# A nanobody against a bacterial TfoX N-terminal domain-containing protein

The nanobody covers a surface of this bacterial TfoX N-terminal domain-containing protein made of strands, adjoining loops and the end of a helix. Aromatic and aliphatic side chains lie there among lysines and arginine.

Target sequence: MNEFTDYLHEVFELFGPITIRRMFDGYTVYHQGIPVGIVYDETLFLKADAETRKHFESLELPQFTYQKKEKTIGLPYFQAPDFVLEDRHKAALWMRRAYEAGLRSKPKNKR

Starting nanobody: EVQLVESGGGVVQPGGSLRLSCVASRIILSNAFMAWYRQTPGNQRDWLATILPNGETDYADSVKGRFTVSRDNAKNTVYLQMNSLRPEDTALYYCRDEFENYWGQGTLVTVSS

The predicted pose of the binder on its target:
Amino acid sequence: MNEFTDYLHEVFELFGPITIRRMFDGYTVYHQGIPVGIVYDETLFLKADAETRKHFESLELPQFTYQKKEKTIGLPYFQAPDFVLEDRHKAALWMRRAYEAGLRSKPKNKR
Amino acid sequence: EVQLVESGGGVVQPGGSLRLSCVASRIILSNAFMAWYRQTPGNQRDWLATILPNGETDYADSVKGRFTVSRDNAKNTVYLQMNSLRPEDTALYYCRDEFENYWGQGTLVTVSS
């Protein structure tokens, strides 16, 4: 853990408890076992889906990507706007969107 | 529907070995951050090991040196090789995509003398 990840517990105090686990060069953020964020290079990315990505895209916020050799793999996580880290009420709103996107990430029914 | 199906669990004596398998439908496991977890009754699921799309692996201290995660891309399967098993390894074992919210049913491993 580092100062930035420790601070995220305070940032999201109005949302509710989060857990943070180190993963290689970064961290994964969870609420109630649901992945809701990624921390990489002291930058927070929040889970998004088809219903919520408009909020990030309207602010031109970048998607998190992972390099596999020469292949780029995009994950459904987008950089949180700076005001999320500065305003506890906006932090709660944006994390709730991330949590709800995580809940919608359920397996499709088999045919 | 994405399904993760774990198999290979069973009853084994202390010091024994088992290999667990995780097969997925409708996702390419070699592009995912695949992990193994385990759960004992009344406790949260504990992370054990992760394999990255690029093939790098990481392990919880409790299993490092005894467990090995690997992937067979042609079979779209992730494995957990468990050696030197101990009674405290008795648990329900799950595989998971680290960045998604879906789990399989799990496979039970019982280590008893």
């Amino acid at each position: 853990m580092n100062e930035f990840t420790d601070y995220l517990h305070e940032v999201f105090e109005l949302f509710g408890p989060i857990t943070i686990r180190r993963m290689f060069d970064g961290y994964t953020v969870y609420h109630q076992g649901i992945p809701v964020g990624i921390v990489y290079d002291e930058t927070l990315f929040l889970k998004a889906d088809a219903e919520t990505r408009k909020h990030f895209e309207s602010l031109e916020l970048p998607q998190f990507t992972y390099q596999k050799k020469e292949k780029t793999i995009g994950l459904p996580y987008f950089q949180a706007p700076d005001f999320v880290l500065e305003d506890r009420h906006k932090a709660a709103l944006w994390m709730r969107r991330a949590y709800e996107a995580g809940l919608r990430s359920k397996p499709k029914n088999k045919r | 529907e994405v399904q993760l199906v774990e198999s290979g669990g069973g009853v084994v004596q202390p010091g024994g070995s088992l290999r667990l398998s995780c097969v997925a439908s409708r996702i390419i496991l070699s592009n995912a951050f695949m992990a193994w977890y385990r759960q004992t009754p009344g406790n949260q699921r504990d992370w054990l090991a992760t394999i990255l799309p690029n093939g790098e692996t990481d392990y919880a201290d409790s299993v490092k040196g005894r467990f090995t995660v690997s992937r067979d891309n042609a079979k779209n399967t992730v494995y957990l090789q468990m050696n030197s098993l101990r009674p405290e390894d008795t648990a329900l074992y799950y595989c998971r995509d680290e960045f998604e919210n879906y789990w399989g049913q799990g496979t039970l491993v019982t280590v008893s003398s």

All structures and effects on binding described here are computed, and should be taken as plausible estimates rather than measurements. Numbering runs sequentially along each chain, without an antibody scheme. Residues belong to the nanobody unless marked as the target's.

## CDR2 and the target's aromatic residues

The first mutant combines Asn54Tyr, Asp58Asn and Arg96Gln. In the starting design, Asn54 hydrogen-bonds to target Tyr66, Asp58 lies against target Phe24, and Arg96 bonds to the backbone of target Gly33. The combination is predicted to be very harmful. No reliable binding arrangement emerges, so the contacts cannot assign blame.

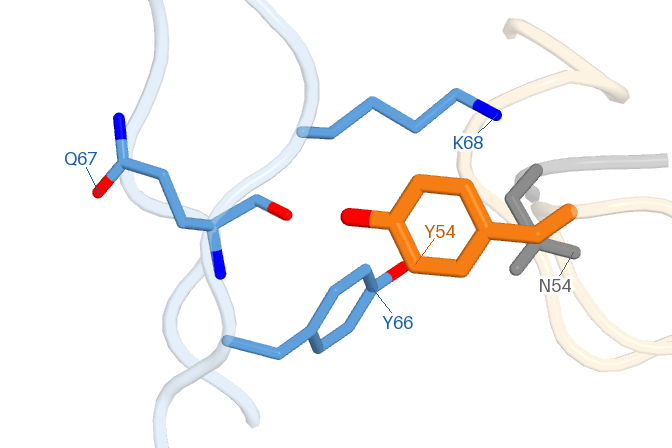
Asn54Tyr beside target Tyr66, Gln67 and Lys68, with the old side chain gray, the new one orange and target residues blue. In every panel, a dashed line is a polar contact in that particular model; the text counts only contacts that most of the models share.

Asn54Asp and Asp58Gln alter the same CDR2 contacts, while Tyr102Met replaces a ring resting on target Pro107. This mutant scores far below the starting design. It too cannot be placed with confidence, leaving the cause open.

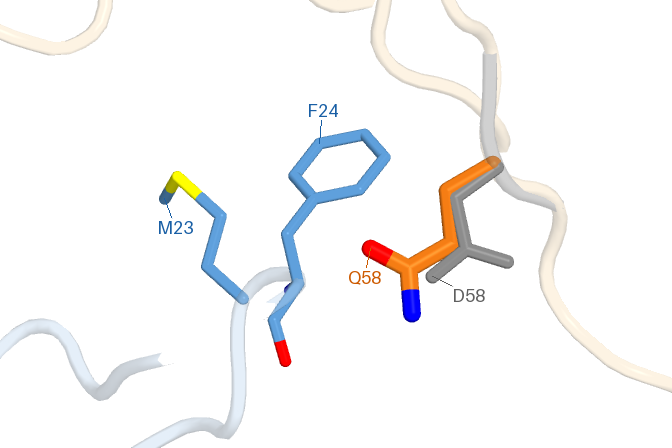
Asp58Gln near target Met23 and Phe24, with the mutant superimposed on the earlier pose.

## CDR1 and the target's lysines

Asn31Asp, Ala32Lys and Asp58Glu come together. Asn31 hydrogen-bonds to target Lys68 and touches target Ile73, Ala32 has no persistent contact, and Asp58 meets target Phe24. The modelled interface improves, and this becomes the best design so far.

Asp31 forms salt bridges with target Lys68 and Lys71, while the longer Glu58 reaches target Met23 and hydrogen-bonds to the backbone of target Phe24. Lys32 finds no steady partner. Charge pairing and extra reach may both contribute.

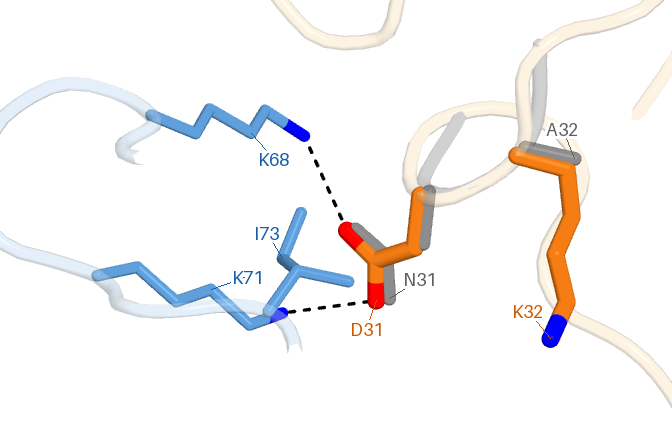
Asn31Asp and Ala32Lys with target Lys68, Lys71 and Ile73.

## The hydrophobic patch beneath CDR3

Phe99Trp enlarges a ring that sits among target Met23, Thr28, Ile38, Leu75 and Tyr77. Predicted binding is weaker, so Phe99 stays. Tryptophan keeps the backbone hydrogen bonds to target Lys47 and Tyr77 but loses touch with target Thr28, and Glu100 loses its bond to target Ser105. The larger ring probably fits only by shifting the loop.

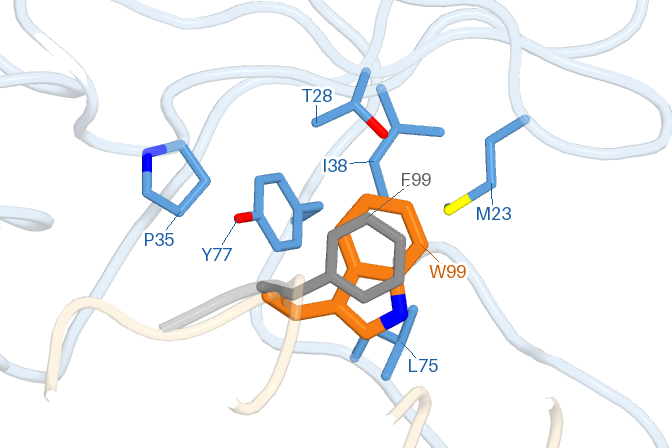
Phe99Trp among target Met23, Thr28, Ile38, Leu75 and Tyr77.

## The target's Phe24 loop and helix end

The next mutant carries Ile28Ser, Leu52Ala and Glu56Arg. Ile28 has no lasting contact, Leu52 lies against target Phe24 and Tyr66, and Glu56 touches target Phe24. The set is computed to be favorable and is carried forward.

Arg56 still lies along target Phe24 and adds a salt bridge to target Asp25. Ala52 gives up target Tyr66 but keeps target Phe24, which the nanobody's Phe33 now also reaches. Opposite charges and extra room around the ring are plausible, but inseparable, explanations.

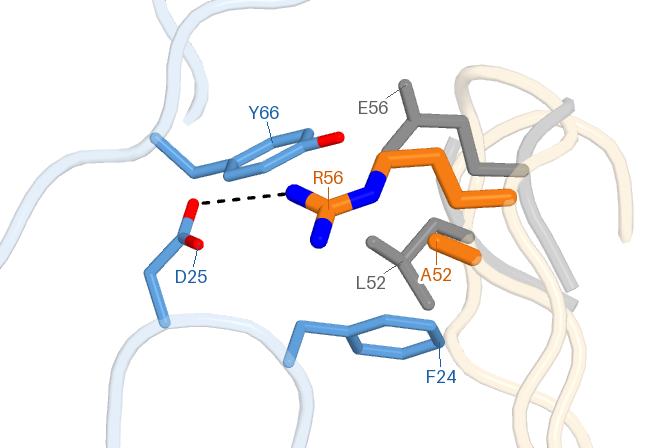
Leu52Ala and Glu56Arg with target Phe24, Asp25 and Tyr66.

Arg26Lys, Thr50Ala and Glu100Lys change residues that respectively graze target Asn109, rest on target Phe24 and hydrogen-bond to target Ser105. The modelled interface deteriorates sharply, and the mutant is dropped. Lys100 loses the hydrogen bond and lies against target Pro76, Ala50 retains its contact, and Lys26 has no steady one. A positive charge may be unwelcome near target Lys47 and Lys106, although the other substitutions could share the cost.

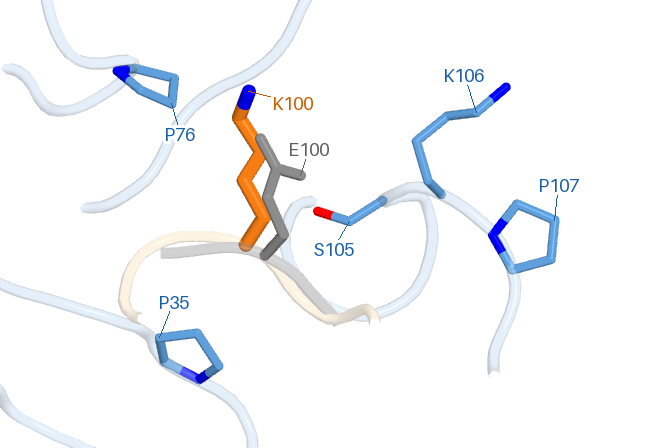
Glu100Lys with target Pro76, Ser105, Lys106 and Pro107.

Ser28Tyr, Ile51Phe and Ala52Trp each introduce an aromatic ring. Ser28 has no regular partner, Ile51 brushes target Phe24, and Ala52 sits against it. The mutant scores far below the best design so far and yields no dependable complex. Crowding around target Phe24 is conceivable, but there are no contacts to confirm it.

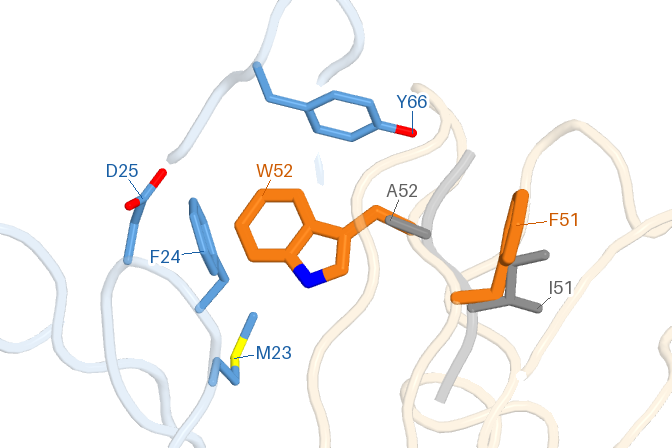
Ala52Trp and Ile51Phe with target Met23, Phe24, Asp25 and Tyr66.

Thr57Tyr replaces a residue that only skims target Phe24. It is predicted to be harmless but brings no gain, and is not retained. Tyrosine makes the same marginal contact, suggesting that its ring adds little useful surface.

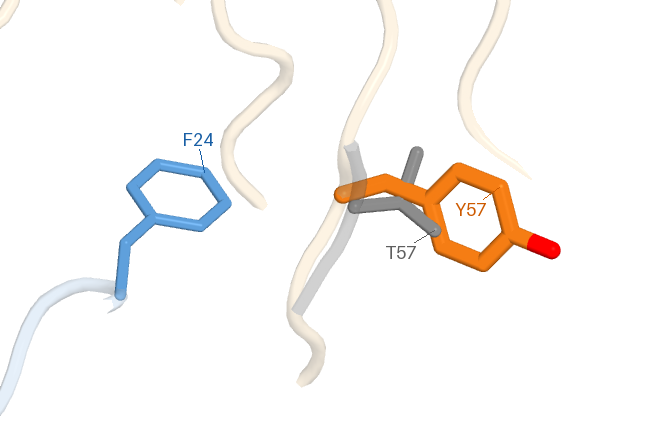
Thr57Tyr beside target Phe24.

## Polar contacts of CDR1 and CDR3

Asp31Glu, Glu98Lys and Asn101Leu are made together. Asp31 pairs with target Lys68 and Lys71. Glu98 forms a salt bridge with target Arg21 and a hydrogen bond with target Tyr30, and Asn101 touches target Ile34 and Ser105. Predicted binding is much weaker.

Lys98 makes neither polar interaction, and Tyr37 loses its hydrogen bond to target Arg21. Glu31 loses its bridge to target Lys68, and Leu101 its contact with target Ser105. Placing lysine near an arginine is a likely liability, though it is not tested alone.

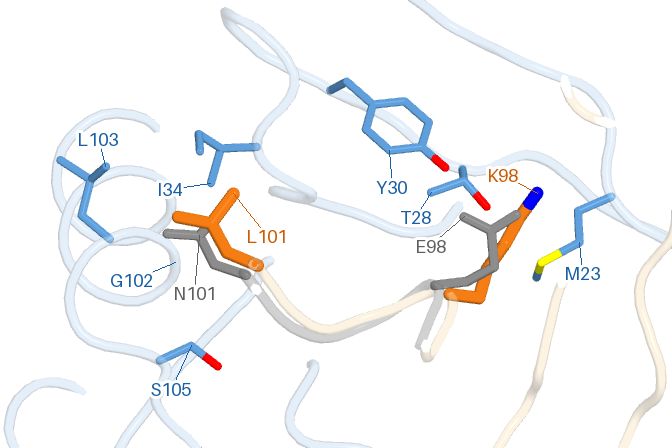
Asn101Leu and Glu98Lys with target Met23, Tyr30, Ile34 and Ser105.

Asp31Ala, Arg96Gly and Tyr102Glu replace the partners of the target's lysine pair, Gly33 backbone and Pro107, respectively. The combination is computed to be unfavorable and is set aside.

Ala31 trades the salt bridges for a backbone hydrogen bond to target Tyr66, Gly96 loses contact, and Glu102 stays on target Pro107. Ser30 gains a bond to target Lys68, while Tyr37 loses its bond to target Arg21. The new bonds apparently do not repay the lost interactions.

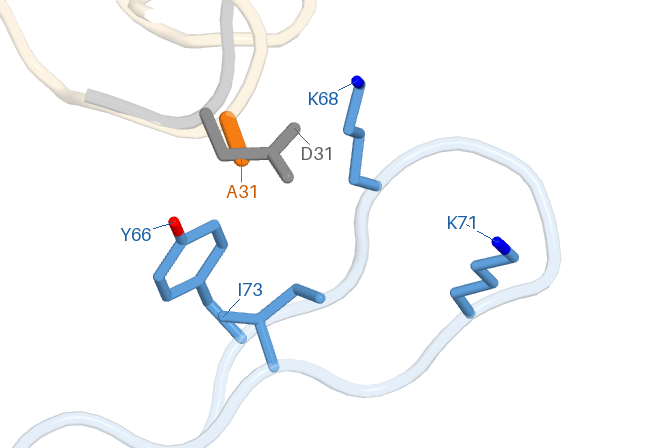
Asp31Ala with target Tyr66, Lys68, Lys71 and Ile73.

## Around CDR2 and the edge of CDR3

Another mutant combines Ile27Ala, Ile51Met and Ala52Pro. Ile27 rests on target Pro107, while Ile51 lightly touches target Phe24 and Ala52 lies against it. It scores below the best design so far.

Pro52 keeps its contact, but Ala27 and Met51 have no steady ones, and Arg56 parts from target Phe24 and Asp25. CDR3 gains contacts with target Pro35 and Ser105. Proline may reshape CDR2 enough to displace the arginine, although its effect is not isolated.

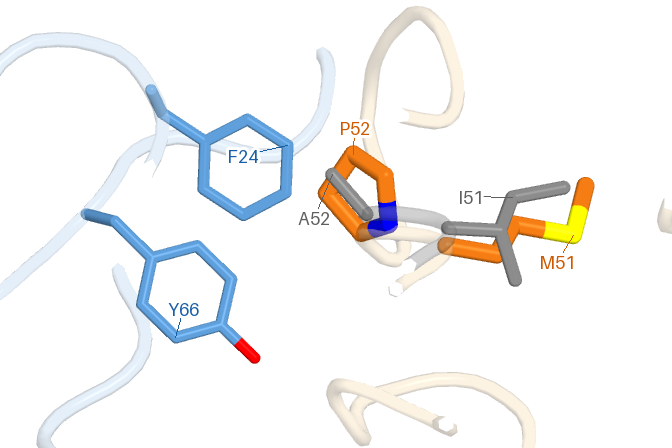
Ala52Pro and Ile51Met with target Phe24 and Tyr66.

Ser28Trp, Thr50Tyr and Glu100Val change a serine without a steady partner, a threonine on target Phe24 and the glutamate bonded to target Ser105. Together they are predicted to be strongly harmful.

Tyr50 reaches target Met23 and bonds to the backbone of target Phe24, but Glu58 loses target Met23. Val100 only grazes target Pro35 and Ser105, and Trp28 remains unengaged. Bulk at position 50 or lost polarity at 100 could outweigh the added contacts.

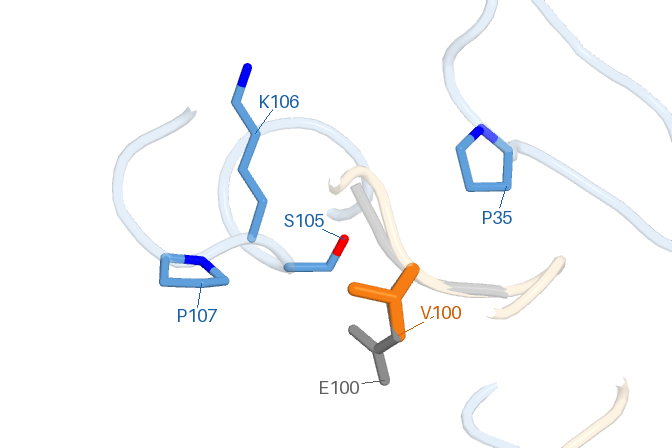
Glu100Val with target Pro35, Ser105, Lys106 and Pro107.

Asn54Ile removes the amide that hydrogen-bonds to target Tyr66. Predicted binding is essentially unchanged, and Asn54 is kept. Isoleucine leans on target Lys68 instead, so the hydrogen bond seems dispensable, or replaceable by nonpolar contact.

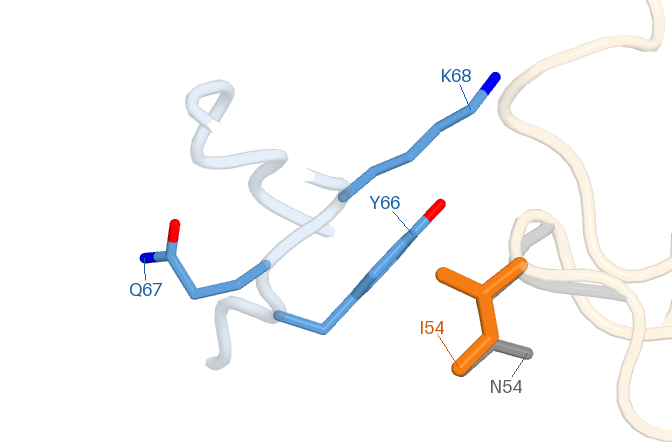
Asn54Ile with target Tyr66, Gln67 and Lys68.

Glu100Thr shortens and neutralizes the side chain bonded to target Ser105. The mutant scores about level with the best design so far and is not adopted. Threonine still touches that serine, Phe33 gains target Met23, and Arg26 approaches the like-charged target Arg111. An acid at position 100 thus appears optional, and its removal alone is unlikely to explain the mutants carrying lysine or valine there.

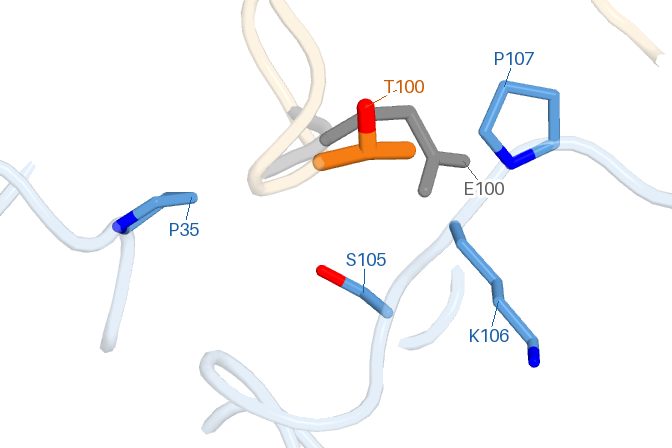
Glu100Thr with target Pro35, Ser105, Lys106 and Pro107.

Thr57Ile keeps a branched side chain but removes the hydroxyl from a residue at the fringe of target Phe24. It is predicted to be helpful and joins the best design so far.

Ile57 itself still hardly meets the ring. Nearby, Thr50 gains contact with target Met23, while Glu58 and Phe99 lose it. A subtle repositioning that tyrosine does not produce is possible, but the contacts do not clearly explain the gain.

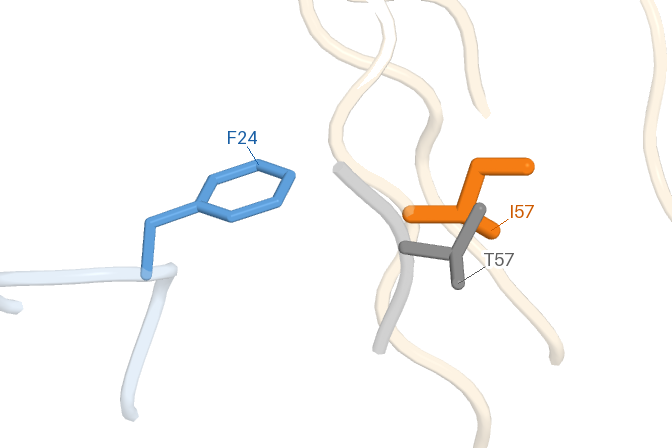
Thr57Ile beside target Phe24.

## The site around target Arg21

Glu98Tyr replaces the acid that pairs with target Arg21, touches target Met23 and hydrogen-bonds to target Tyr30. The modelled interface deteriorates, so Glu98 remains.

Tyrosine preserves the latter contacts and adds target Thr28, and other nanobody residues gain packing against target Met23 and Pro35. However, the salt bridge disappears, along with the bond from Tyr37 to target Arg21. The carboxylate probably holds that arginine in a polar network that extra packing cannot replace.

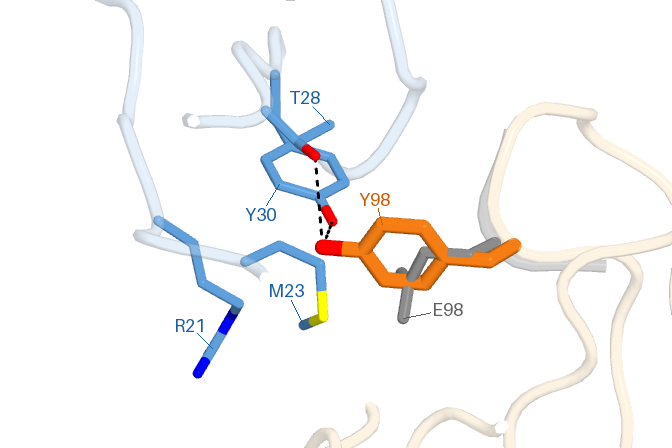
Glu98Tyr with target Arg21, Met23, Thr28 and Tyr30.

## The interface as a whole

The best design overall carries Ile28Ser, Asn31Asp, Ala32Lys, Leu52Ala, Glu56Arg, Thr57Ile and Asp58Glu. It scores far above the starting design, and its interface is predicted with confidence.

Final nanobody: EVQLVESGGGVVQPGGSLRLSCVASRISLSDKFMAWYRQTPGNQRDWLATIAPNGRIEYADSVKGRFTVSRDNAKNTVYLQMNSLRPEDTALYYCRDEFENYWGQGTLVTVSS

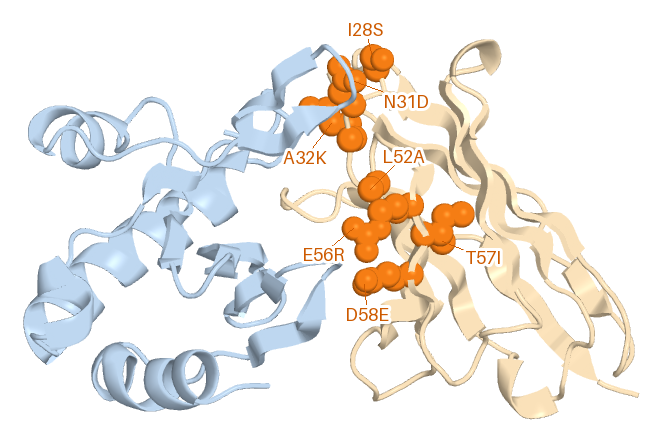
The final complex, with the target pale blue, the nanobody pale orange and side chains that differ from the start as orange spheres.

The predictions favor a closely fitted hydrophobic center flanked by complementary charges. Single substitutions give the clearest evidence: phenylalanine rather than tryptophan at 99 in the hydrophobic patch, glutamate at 98 facing target Arg21, and, for less evident reasons, isoleucine at 57.

Combined substitutions support aspartate at 31 against target Lys68 and Lys71. Around target Phe24 they favor a small alanine at 52, arginine at 56 reaching target Asp25, and glutamate at 58 reaching the loop's backbone. Position 54 tolerates isoleucine, and position 100 threonine.

The predictions argue against removing the acid at 98. With less certainty, because other substitutions accompany them, they also disfavor lysine at 98 or 100, valine at 100, large rings at 50 or 52, and proline at 52.